Designing a nanobody against RimM

A protein surface that mixes hydrophobic side chains, charged residues and exposed backbone poses a chemical problem. A binder gains by shielding nonpolar groups from water, but pays for any polar group it buries without a partner. The target here, ribosome maturation factor RimM from Bacteroidota, presented such a surface to a nanobody (VHH).

Target sequence: MNDYIQIGKITNTHGLEGRLSLMHNLGKNKELKQLKHIFIELKRESYIPFFINKITVDNDKELFLILDEVDSVEAAKALAGKEVYLSTEQYEKMKPKDQEVNFVGFEVWDEAFGLIGKVSAIFETPGQLLATVMHQEKEVIVPLNEQTIKSIQIQTKTLKLQLPEGLIEVYLED

Starting nanobody: QVQLVESGGGLVQVGGSLRLSCVVSGSYSHPLLMGWYRQAPGKRREMVADILFGGGTDYAGSVKGRFTISRDNAKKTSYLQMNNVKPEDTGVYYCRLLTLYDYWGQGTQVTVSS

Backbone model:
């Protein structure tokens, strides 16, 4: 199992303080400012952690970094052209958010019940997704999986489901 | 690290058949559907067919009855069988995998010649 995911490479160095350009495939994601370290492949299959002193997220393809222990032009130049990695755990937090589908606001229909309401939140569980759907100010929680989903229409923001009998009514009692 | 790779595109004569394949690699969670989209020059990308992981299918009206989408879970592969093709079917065909994330392939060219 590969524990490291390649995200890009060091392309250039800037200034007297050892500032580096990292070209990457993570998009413009504000979570990137939370990065504390990266891994640089200094020789084949040798992934060395470098801790981030300063990070600037300016556009969706490039980061500017100042790394601890890399505080000279010479040290920075030694890293130019090197490939950069994140651990699998880091990558899952940082992967491109512009590919994420926002289900909030989707209109949810059930074959038996009809219109339930709009999605207000999505929750991941190990086995399935759960959606919170607002029906007349009550929260109805519905499973989204291969048994319940009968149609997904992204363009019209519509989900059509076939939910277990009685599920919706449980949330509407009181 | 999810990648979708299309294959099977090429030149086909009007009335002929072609089968497109899309292989998914990498790890993903909560798959919802796979689909095929196409884009002709100067036009917007349009839906051709979707298949839900539960098995339900949906088709654009222009291809219904001529195209069939299917999926092989063991091979992580989606197929688009294109029969009785028309000049209007010319374009780049893209594979799609929908989870909480919307993954797209790079596309494969289909050209229908008269």
């Amino acid at each position: 199992m590969n524990d490291y995911i390649q995200i890009g490479k060091i392309t250039n160095t800037h200034g007297l303080e050892g500032r580096l350009s990292l070209m990457h495939n993570l998009g413009k994601n504000k979570e990137l400012k939370q990065l504390k370290h990266i891994f640089i492949e200094l020789k084949r299959e040798s992934y060395i952690p470098f801790f981030i002193n300063k990070i600037t997220v300016d556009n969706d393809k490039e980061l500017f970094l100042i790394l601890d222990e890399v505080d000279s032009v010479e040290a920075a130049k030694a890293l130019a052209g090197k490939e950069v990695y994140l651990s699998t755990e880091q990558y899952e937090k940082m992967k491109p958010k512009d590919q994420e589908v926002n289900f909030v606001g989707f209109e949810v229909w059930d074959e038996a019940f009809g219109l339930i309401g709009k999605v207000s939140a999505i929750f991941e569980t190990p086995g399935q997704l759960l959606a919170t759907v607002m029906h007349q100010e009550k929260e109805v929680i519905v499973p989204l999986n291969e048994q319940t989903i009968k149609s997904i229409q992204i363009q019209t923001k519509t989900l059509k489901l076939q939910l277990p009998e009685g599920l919706i009514e449980v949330y509407l009692e009181d | 690290q999810v990648q979708l790779v299309e294959s099977g595109g090429g030149l086909v004569q009007v009335g002929g058949s072609l089968r497109l394949s899309c292989v998914v690699s990498g790890s993903y969670s909560h798959p919802l559907l796979m689909g095929w989209y196409r884009q002709a020059p100067g036009k917007r990308r349009e839906m051709v067919a979707d298949i839900l992981f539960g098995g339900g299918t949906d088709y654009a009206g222009s291809v219904k009855g001529r195209f069939t989408i299917s999926r092989d879970n063991a091979k992580k592969t989606s197929y688009l069988q294109m029969n009785n093709v028309k000049p209007e079917d010319t374009g780049v065909y893209y594979c799609r995998l929908l989870t909480l994330y919307d993954y797209w392939g790079q596309g494969t060219q289909v050209t229908v010649s008269s």

All structures and binding effects were computed rather than measured, and may be mistaken. Residues are numbered sequentially along each chain, not by an antibody scheme. Every edit was to the binder, and each variant was made from and compared with the template, meaning the best design up to that point.

1. G54L put a leucine in place of a CDR2 glycine that only grazed target E146. The edit was predicted to be severely damaging and was not kept. The variant had no reliable placement on the target. Since glycine had so little contact to lose, the likely explanation was that this loop needed its small size or backbone freedom.

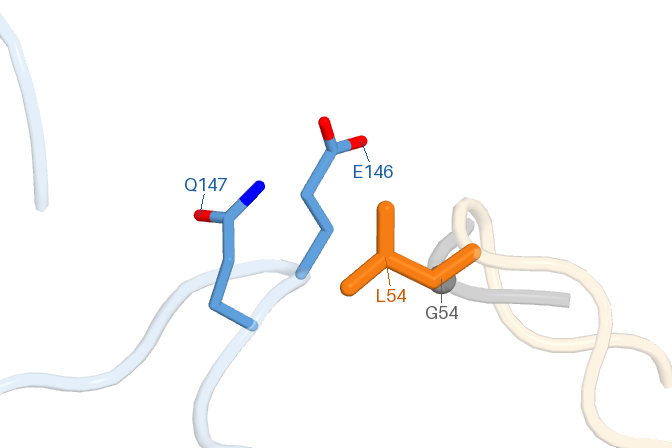
G54L is laid onto the template's pose near target E146 and Q147, with the old side chain gray, the new one orange and target residues blue. In every panel, a dashed line is a polar contact in that particular model; the text goes by what most predictions agree on, which may be fewer bonds.

2. H30T and L32F changed CDR1, where H30 lay against target E124, Q128 and L129 and hydrogen-bonded to the backbone of target T125, while L32 touched target F103 and I152. The modelled interaction got weaker, and the template stayed. In a shifted pose, F32 added target L129 and I149, but T30 made only glancing contacts and lacked the hydrogen bond. Binder L100 also lost target E124, and binder D102 lost target V101. These losses may have outweighed the extra packing, though neither edit was tested alone.

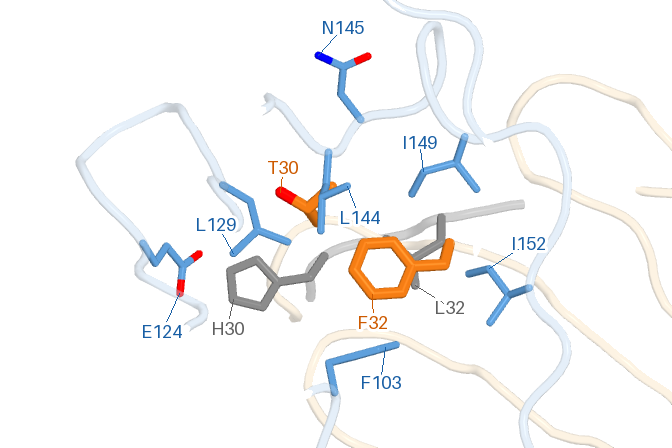
H30T and L32F are shown with target F103, E124, L129, I149 and I152.

3. L52M and G54R altered CDR2, where L52 rested on target I149, K150 and I152 and G54 brushed target E146. This variant was expected to be a much weaker binder and was set aside. Its position was too uncertain to assign contacts. Arginine might have paired with the nearby glutamate, but the result, like that of G54L, suggested that a large side chain did not suit position 54. The methionine may also have contributed.

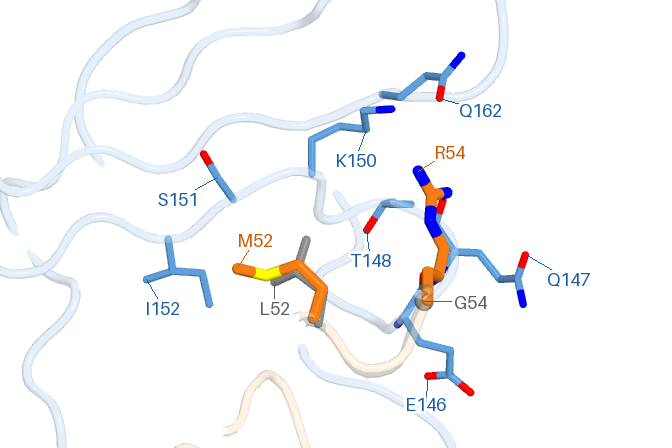
L52M and G54R are shown with target E146, Q147, K150 and I152.

4. D58P replaced a CDR2 aspartate in faint contact with target Q153, and Y101V replaced a CDR3 tyrosine lying against target Q99 and E100. Together they were expected to reduce affinity greatly, and neither was retained. No dependable complex emerged. Proline could have distorted the backbone, or valine could have offered too little surface in place of the ring.

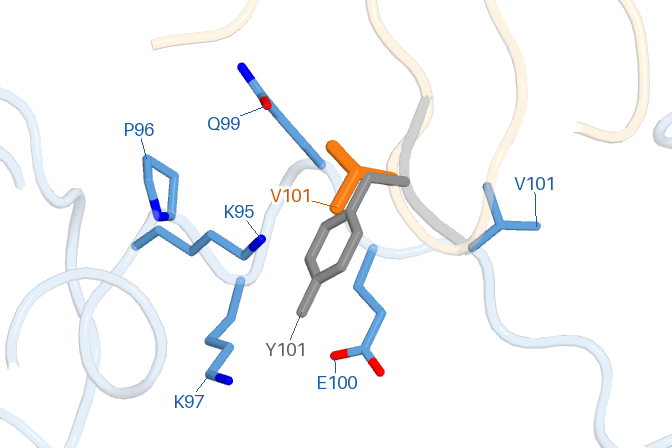
Y101V is overlaid on the template's pose beside target Q99, E100 and V101.

5. L100Y enlarged a CDR3 leucine that nestled against target F103, E124 and L129 and shared a backbone hydrogen bond with target V101. It was predicted to be damaging, so leucine stayed. The pose shifted, and Y100 kept the hydrogen bond and reached target E100 and I122 but lost target F103, while binder L32 gained target L129. Leucine's fit against that phenylalanine was perhaps worth more than the added contacts.

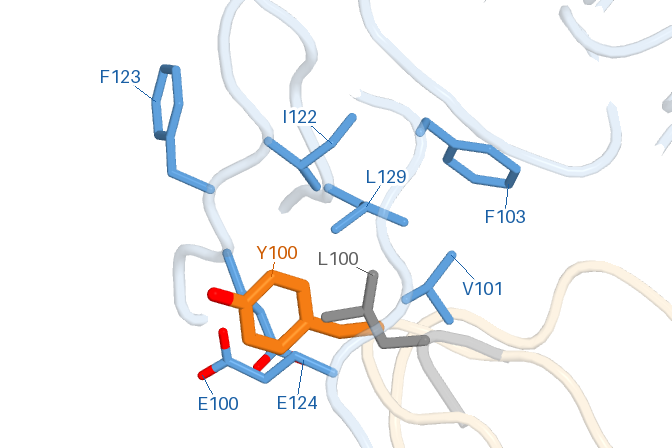
L100Y is shown among target E100, V101, F103, I122, E124 and L129.

6. H30Q exchanged the histidine that touched target E124, Q128 and L129 and bonded to the backbone of target T125. The modelled interaction weakened, and the edit was dropped. The variant could not be placed with confidence. Glutamine can mimic some of histidine's hydrogen bonding, so the flat, compact ring probably mattered as well.

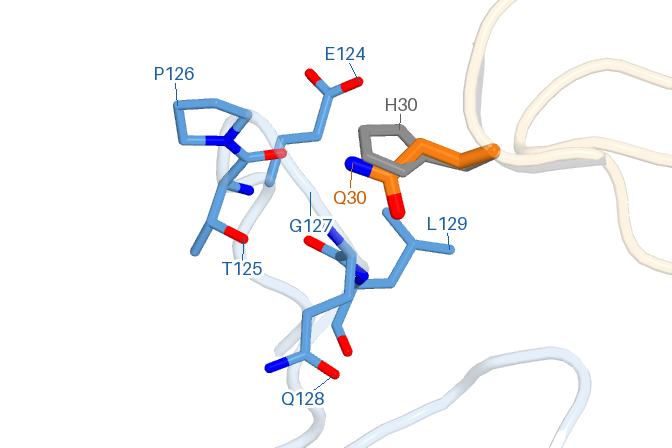
H30Q is laid onto the template's pose near target E124, T125, Q128 and L129.

7. H30R put a long, positively charged side chain in place of the same histidine, beside target E124, T125, Q128 and L129. Affinity was expected to fall sharply, and the template was unchanged. No clear binding arrangement was found. A nearby glutamate does not guarantee a salt bridge, and arginine may have been unable to reproduce the ring's close fit.

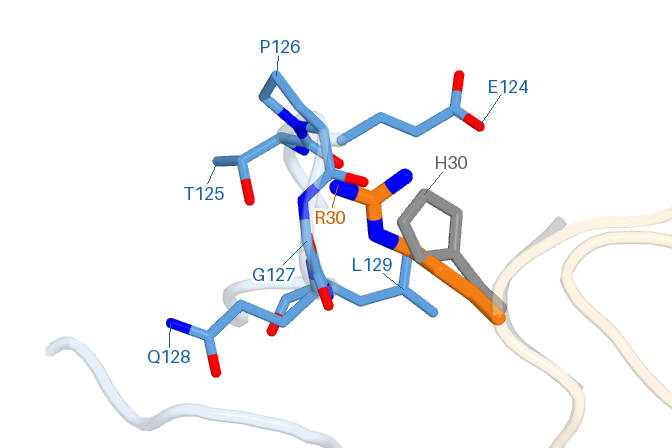
H30R is laid onto the template's pose alongside target residues E124 to L129.

8. L32I moved the branch point of a CDR1 side chain touching target F103 and I152. The edit was predicted to be tolerated, with no clear gain, and was not adopted. I32 kept both contacts and added target I149, while binder L52 lost target I152. This hydrophobic patch seemed to accept either isomer.

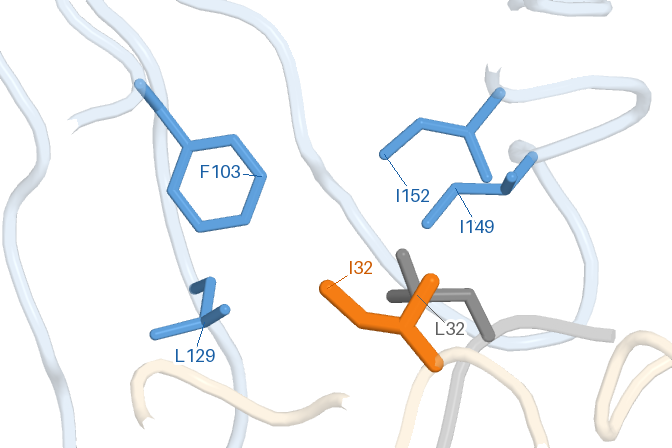
L32I is shown with target F103, L129, I149 and I152.

9. L33M changed a CDR1 leucine resting on target I152, and D102L changed a CDR3 aspartate that touched target V101 and shared a backbone hydrogen bond with target Q99. The pair was predicted to be advantageous, and this variant became the template. The pose shifted, but M33 and L102 kept their predecessors' partners, so those contacts alone did not explain the gain. Leucine plausibly suited the target valine better than a charged carboxylate, which is costly to strip of water. The flexible methionine could also have helped, and the two effects were not separated.

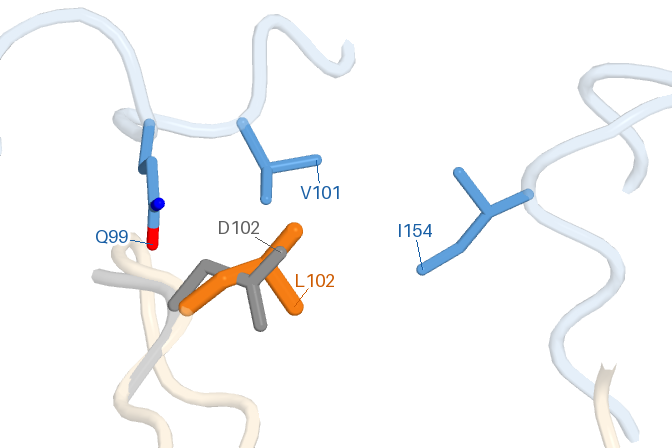
D102L is shown near target Q99, V101 and I154, with the old binder laid onto the new pose.

10. L52E introduced a negative charge where leucine had covered target I149, K150 and I152. The modelled interaction got much weaker, and L52 was retained. There was no trustworthy pose to inspect. Any attraction to the lysine was probably outweighed by the cost of putting a carboxylate against the isoleucines.

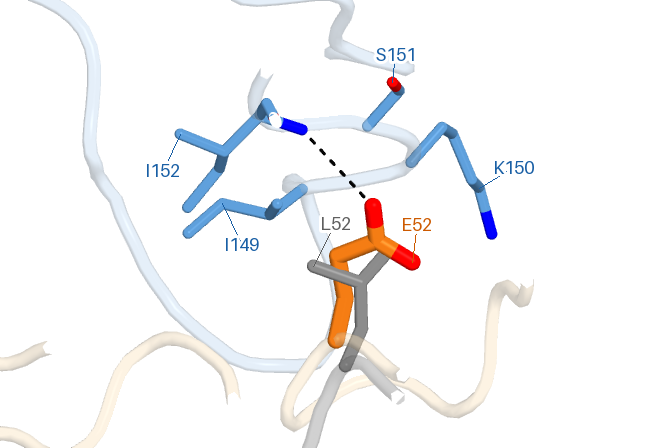
L52E is shown beside target I149, K150, S151 and I152.

11. Y101Q replaced the CDR3 tyrosine, which in this template leaned on target E100. Predicted affinity was essentially unchanged, and the edit was not carried forward. Q101 still touched target E100. In the framework, binder P41 met target G8, binder G42 formed a backbone hydrogen bond with target H24, and binder R45 met target P96. The tyrosine ring appeared dispensable, although these new contacts may have offset its loss.

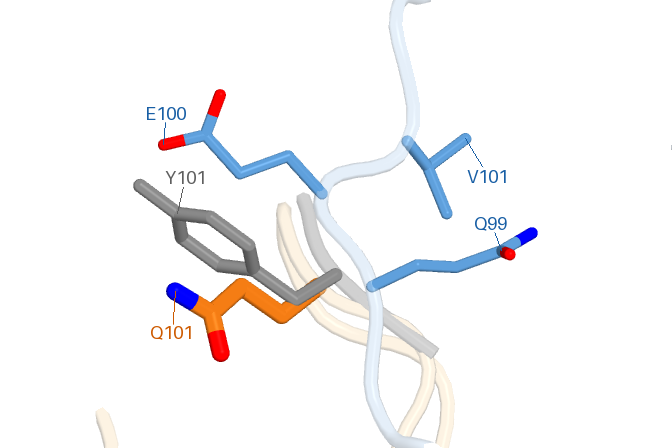
Y101Q is shown near target Q99, E100 and V101, with the old binder laid onto the new pose.

12. H30W and L100Y enlarged two residues that both touched target E124 and L129. H30 also met target Q128, while L100 met target F103 and bonded to the backbone of target V101. The combination was predicted to be strongly damaging and was discarded. It gave no well-defined complex. L100Y had already been unfavorable in the earlier template, and a second large ring may have crowded the same patch.

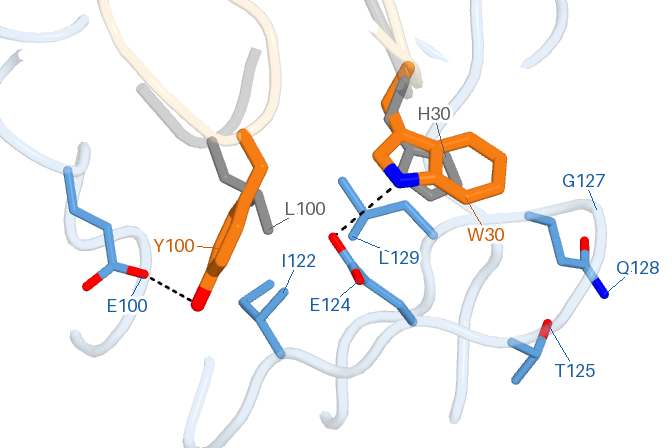
H30W and L100Y are shown with target I122, E124, T125, Q128 and L129.

13. L100Y was paired with Y103N in CDR3. L100 touched target F103, E124 and L129 and bonded to target V101, whereas binder Y103 had no consistent target contact. A far weaker binder was expected, so the template stood. The variant's placement was unresolved. Beyond the likely cost of L100Y, removing Y103 might have taken away internal support for the loop.

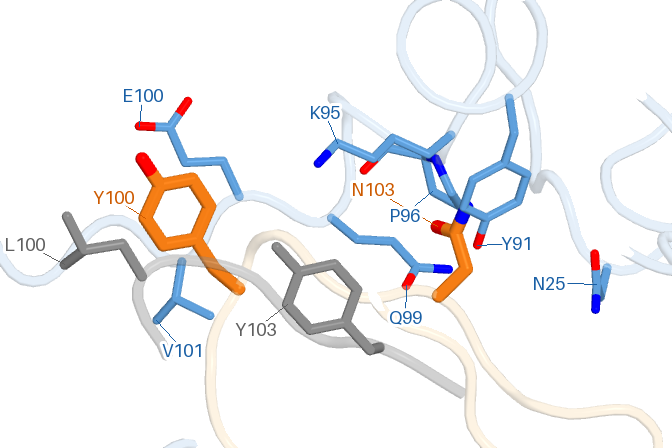
L100Y and Y103N are overlaid on the template's pose near target P96, Q99, E100 and V101.

14. L98F and L100H put rings in place of two CDR3 leucines. L98 lay against target V101, I152 and I154, and L100 against target F103, E124 and L129, with its backbone bonded to target V101. The edits were expected to reduce affinity substantially and were not kept. In a shifted pose, F98 touched target N102, F103, I152 and I154, and both H100 and binder S29 hydrogen-bonded to target E124. However, the backbone of H100 now paired with target N102, and binder L102 lost its backbone bond to target Q99. Disturbing this pairing probably cost more than the new bonds returned.

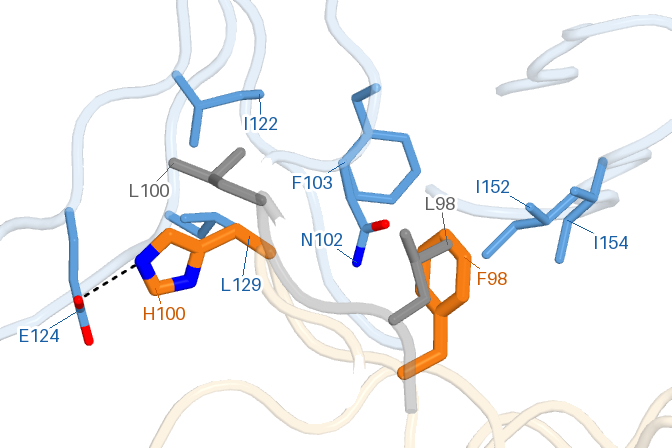
L98F and L100H are shown with target N102, F103, E124, L129, I152 and I154.

15. Y101W substituted a larger aromatic for the tyrosine resting on target E100. It was expected to enhance affinity, and the variant became the template. The pose shifted, with W101 spanning target D98, Q99 and E100. Binder Y94 gained a hydrogen bond to target Y91, and binder G42 and R45 engaged target H24 and P96. Those last two contacts had also appeared with the neutral Y101Q, so the broad indole covering the target loop, or the Y94 bond, was the likelier source of the gain.

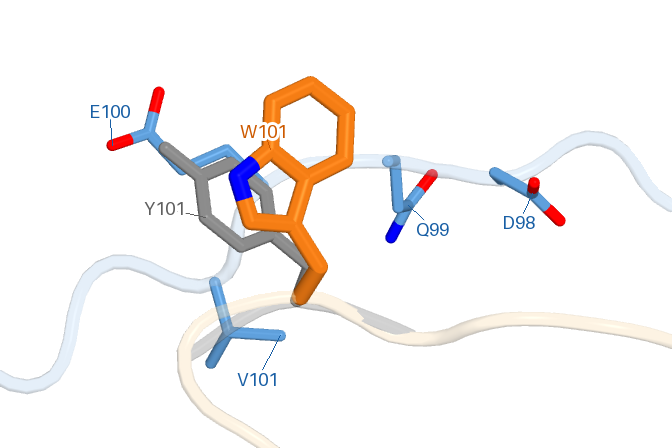
Y101W is shown near target D98, Q99, E100 and V101, with the old binder laid onto the new pose.

16. H30S shortened the histidine that touched target E124, Q128 and L129 and bonded to target T125. It came with L102N, at a leucine that lay against target V101 and I154 and shared a backbone bond with target Q99. The modelled interaction became far weaker, and both edits were dropped. No credible pose remained. Serine presumably could not replace the ring, and asparagine may have been too polar for its neighbors, but their shares of the loss were unknown.

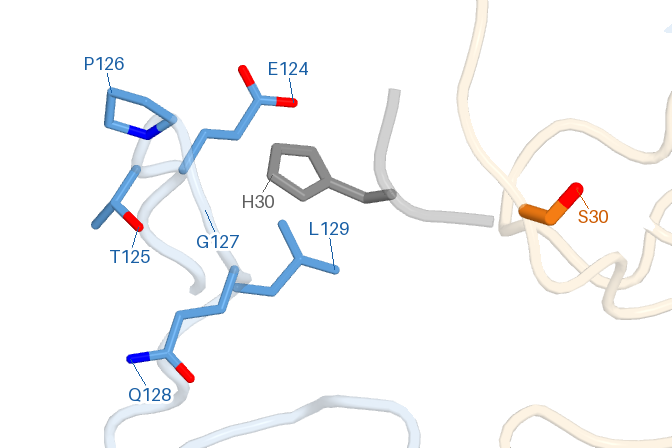
H30S is laid onto the template's pose near target E124, T125, Q128 and L129.

17. L98R placed a charge where leucine touched target F103, I152 and I154, and Y103F removed the hydroxyl from a tyrosine now resting on target D98. The pair was predicted to be highly damaging, leaving the template as it was. The new contacts could not be established. Arginine in a hydrophobic patch seemed the likelier cause, although Y103F was never tested alone.

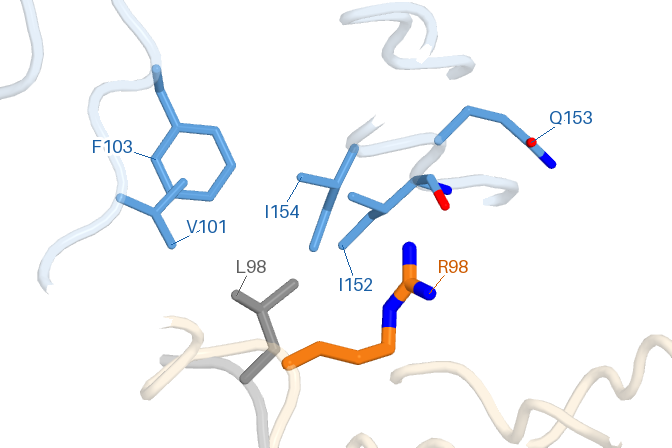
L98R is overlaid on the template's pose among target V101, F103, I152 and I154.

The best design overall was variant 15, carrying L33M, Y101W and D102L. It was expected to be a much stronger binder than the starting nanobody, and its interface was predicted with confidence.

Final nanobody: QVQLVESGGGLVQVGGSLRLSCVVSGSYSHPLMMGWYRQAPGKRREMVADILFGGGTDYAGSVKGRFTISRDNAKKTSYLQMNNVKPEDTGVYYCRLLTLWLYWGQGTQVTVSS

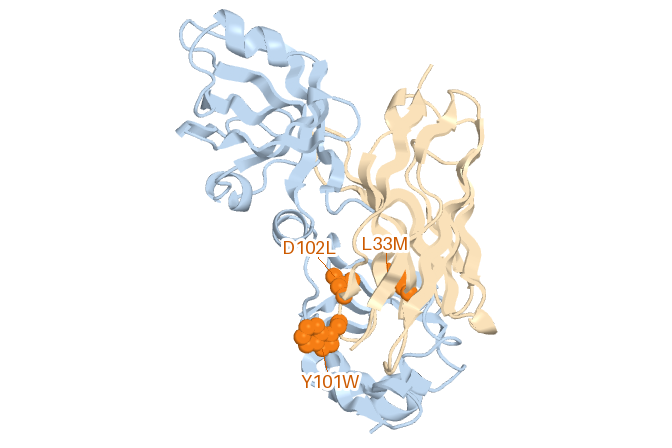
The whole final complex is shown with the target pale blue, the binder pale orange and the side chains changed by L33M, Y101W and D102L as orange spheres.

For this target, the predictions favored medium-sized hydrophobic side chains at binder positions 32, 33, 52, 98, 100 and 102, covering target V101, F103, L129, I149, I152 and I154. Leucine served at most of them, isoleucine was tolerated at 32, and M33 and L102 were favored as a pair. They also favored keeping the backbone bonds from binder 100 and 102 to target V101 and Q99, histidine at binder 30 beside target E124 and T125, and tryptophan at binder 101 across target D98 to E100. Framework residues, including binder G42, R45, Y94 and W104, extended the modelled interface.

The predictions disfavored charge at binder 52 and probably 98, large side chains in place of binder G54, rings in place of binder L100, and every variant that replaced binder H30. They favored preserving hydrophobic fit and backbone pairing over simply adding contacts or placing opposite charges near each other.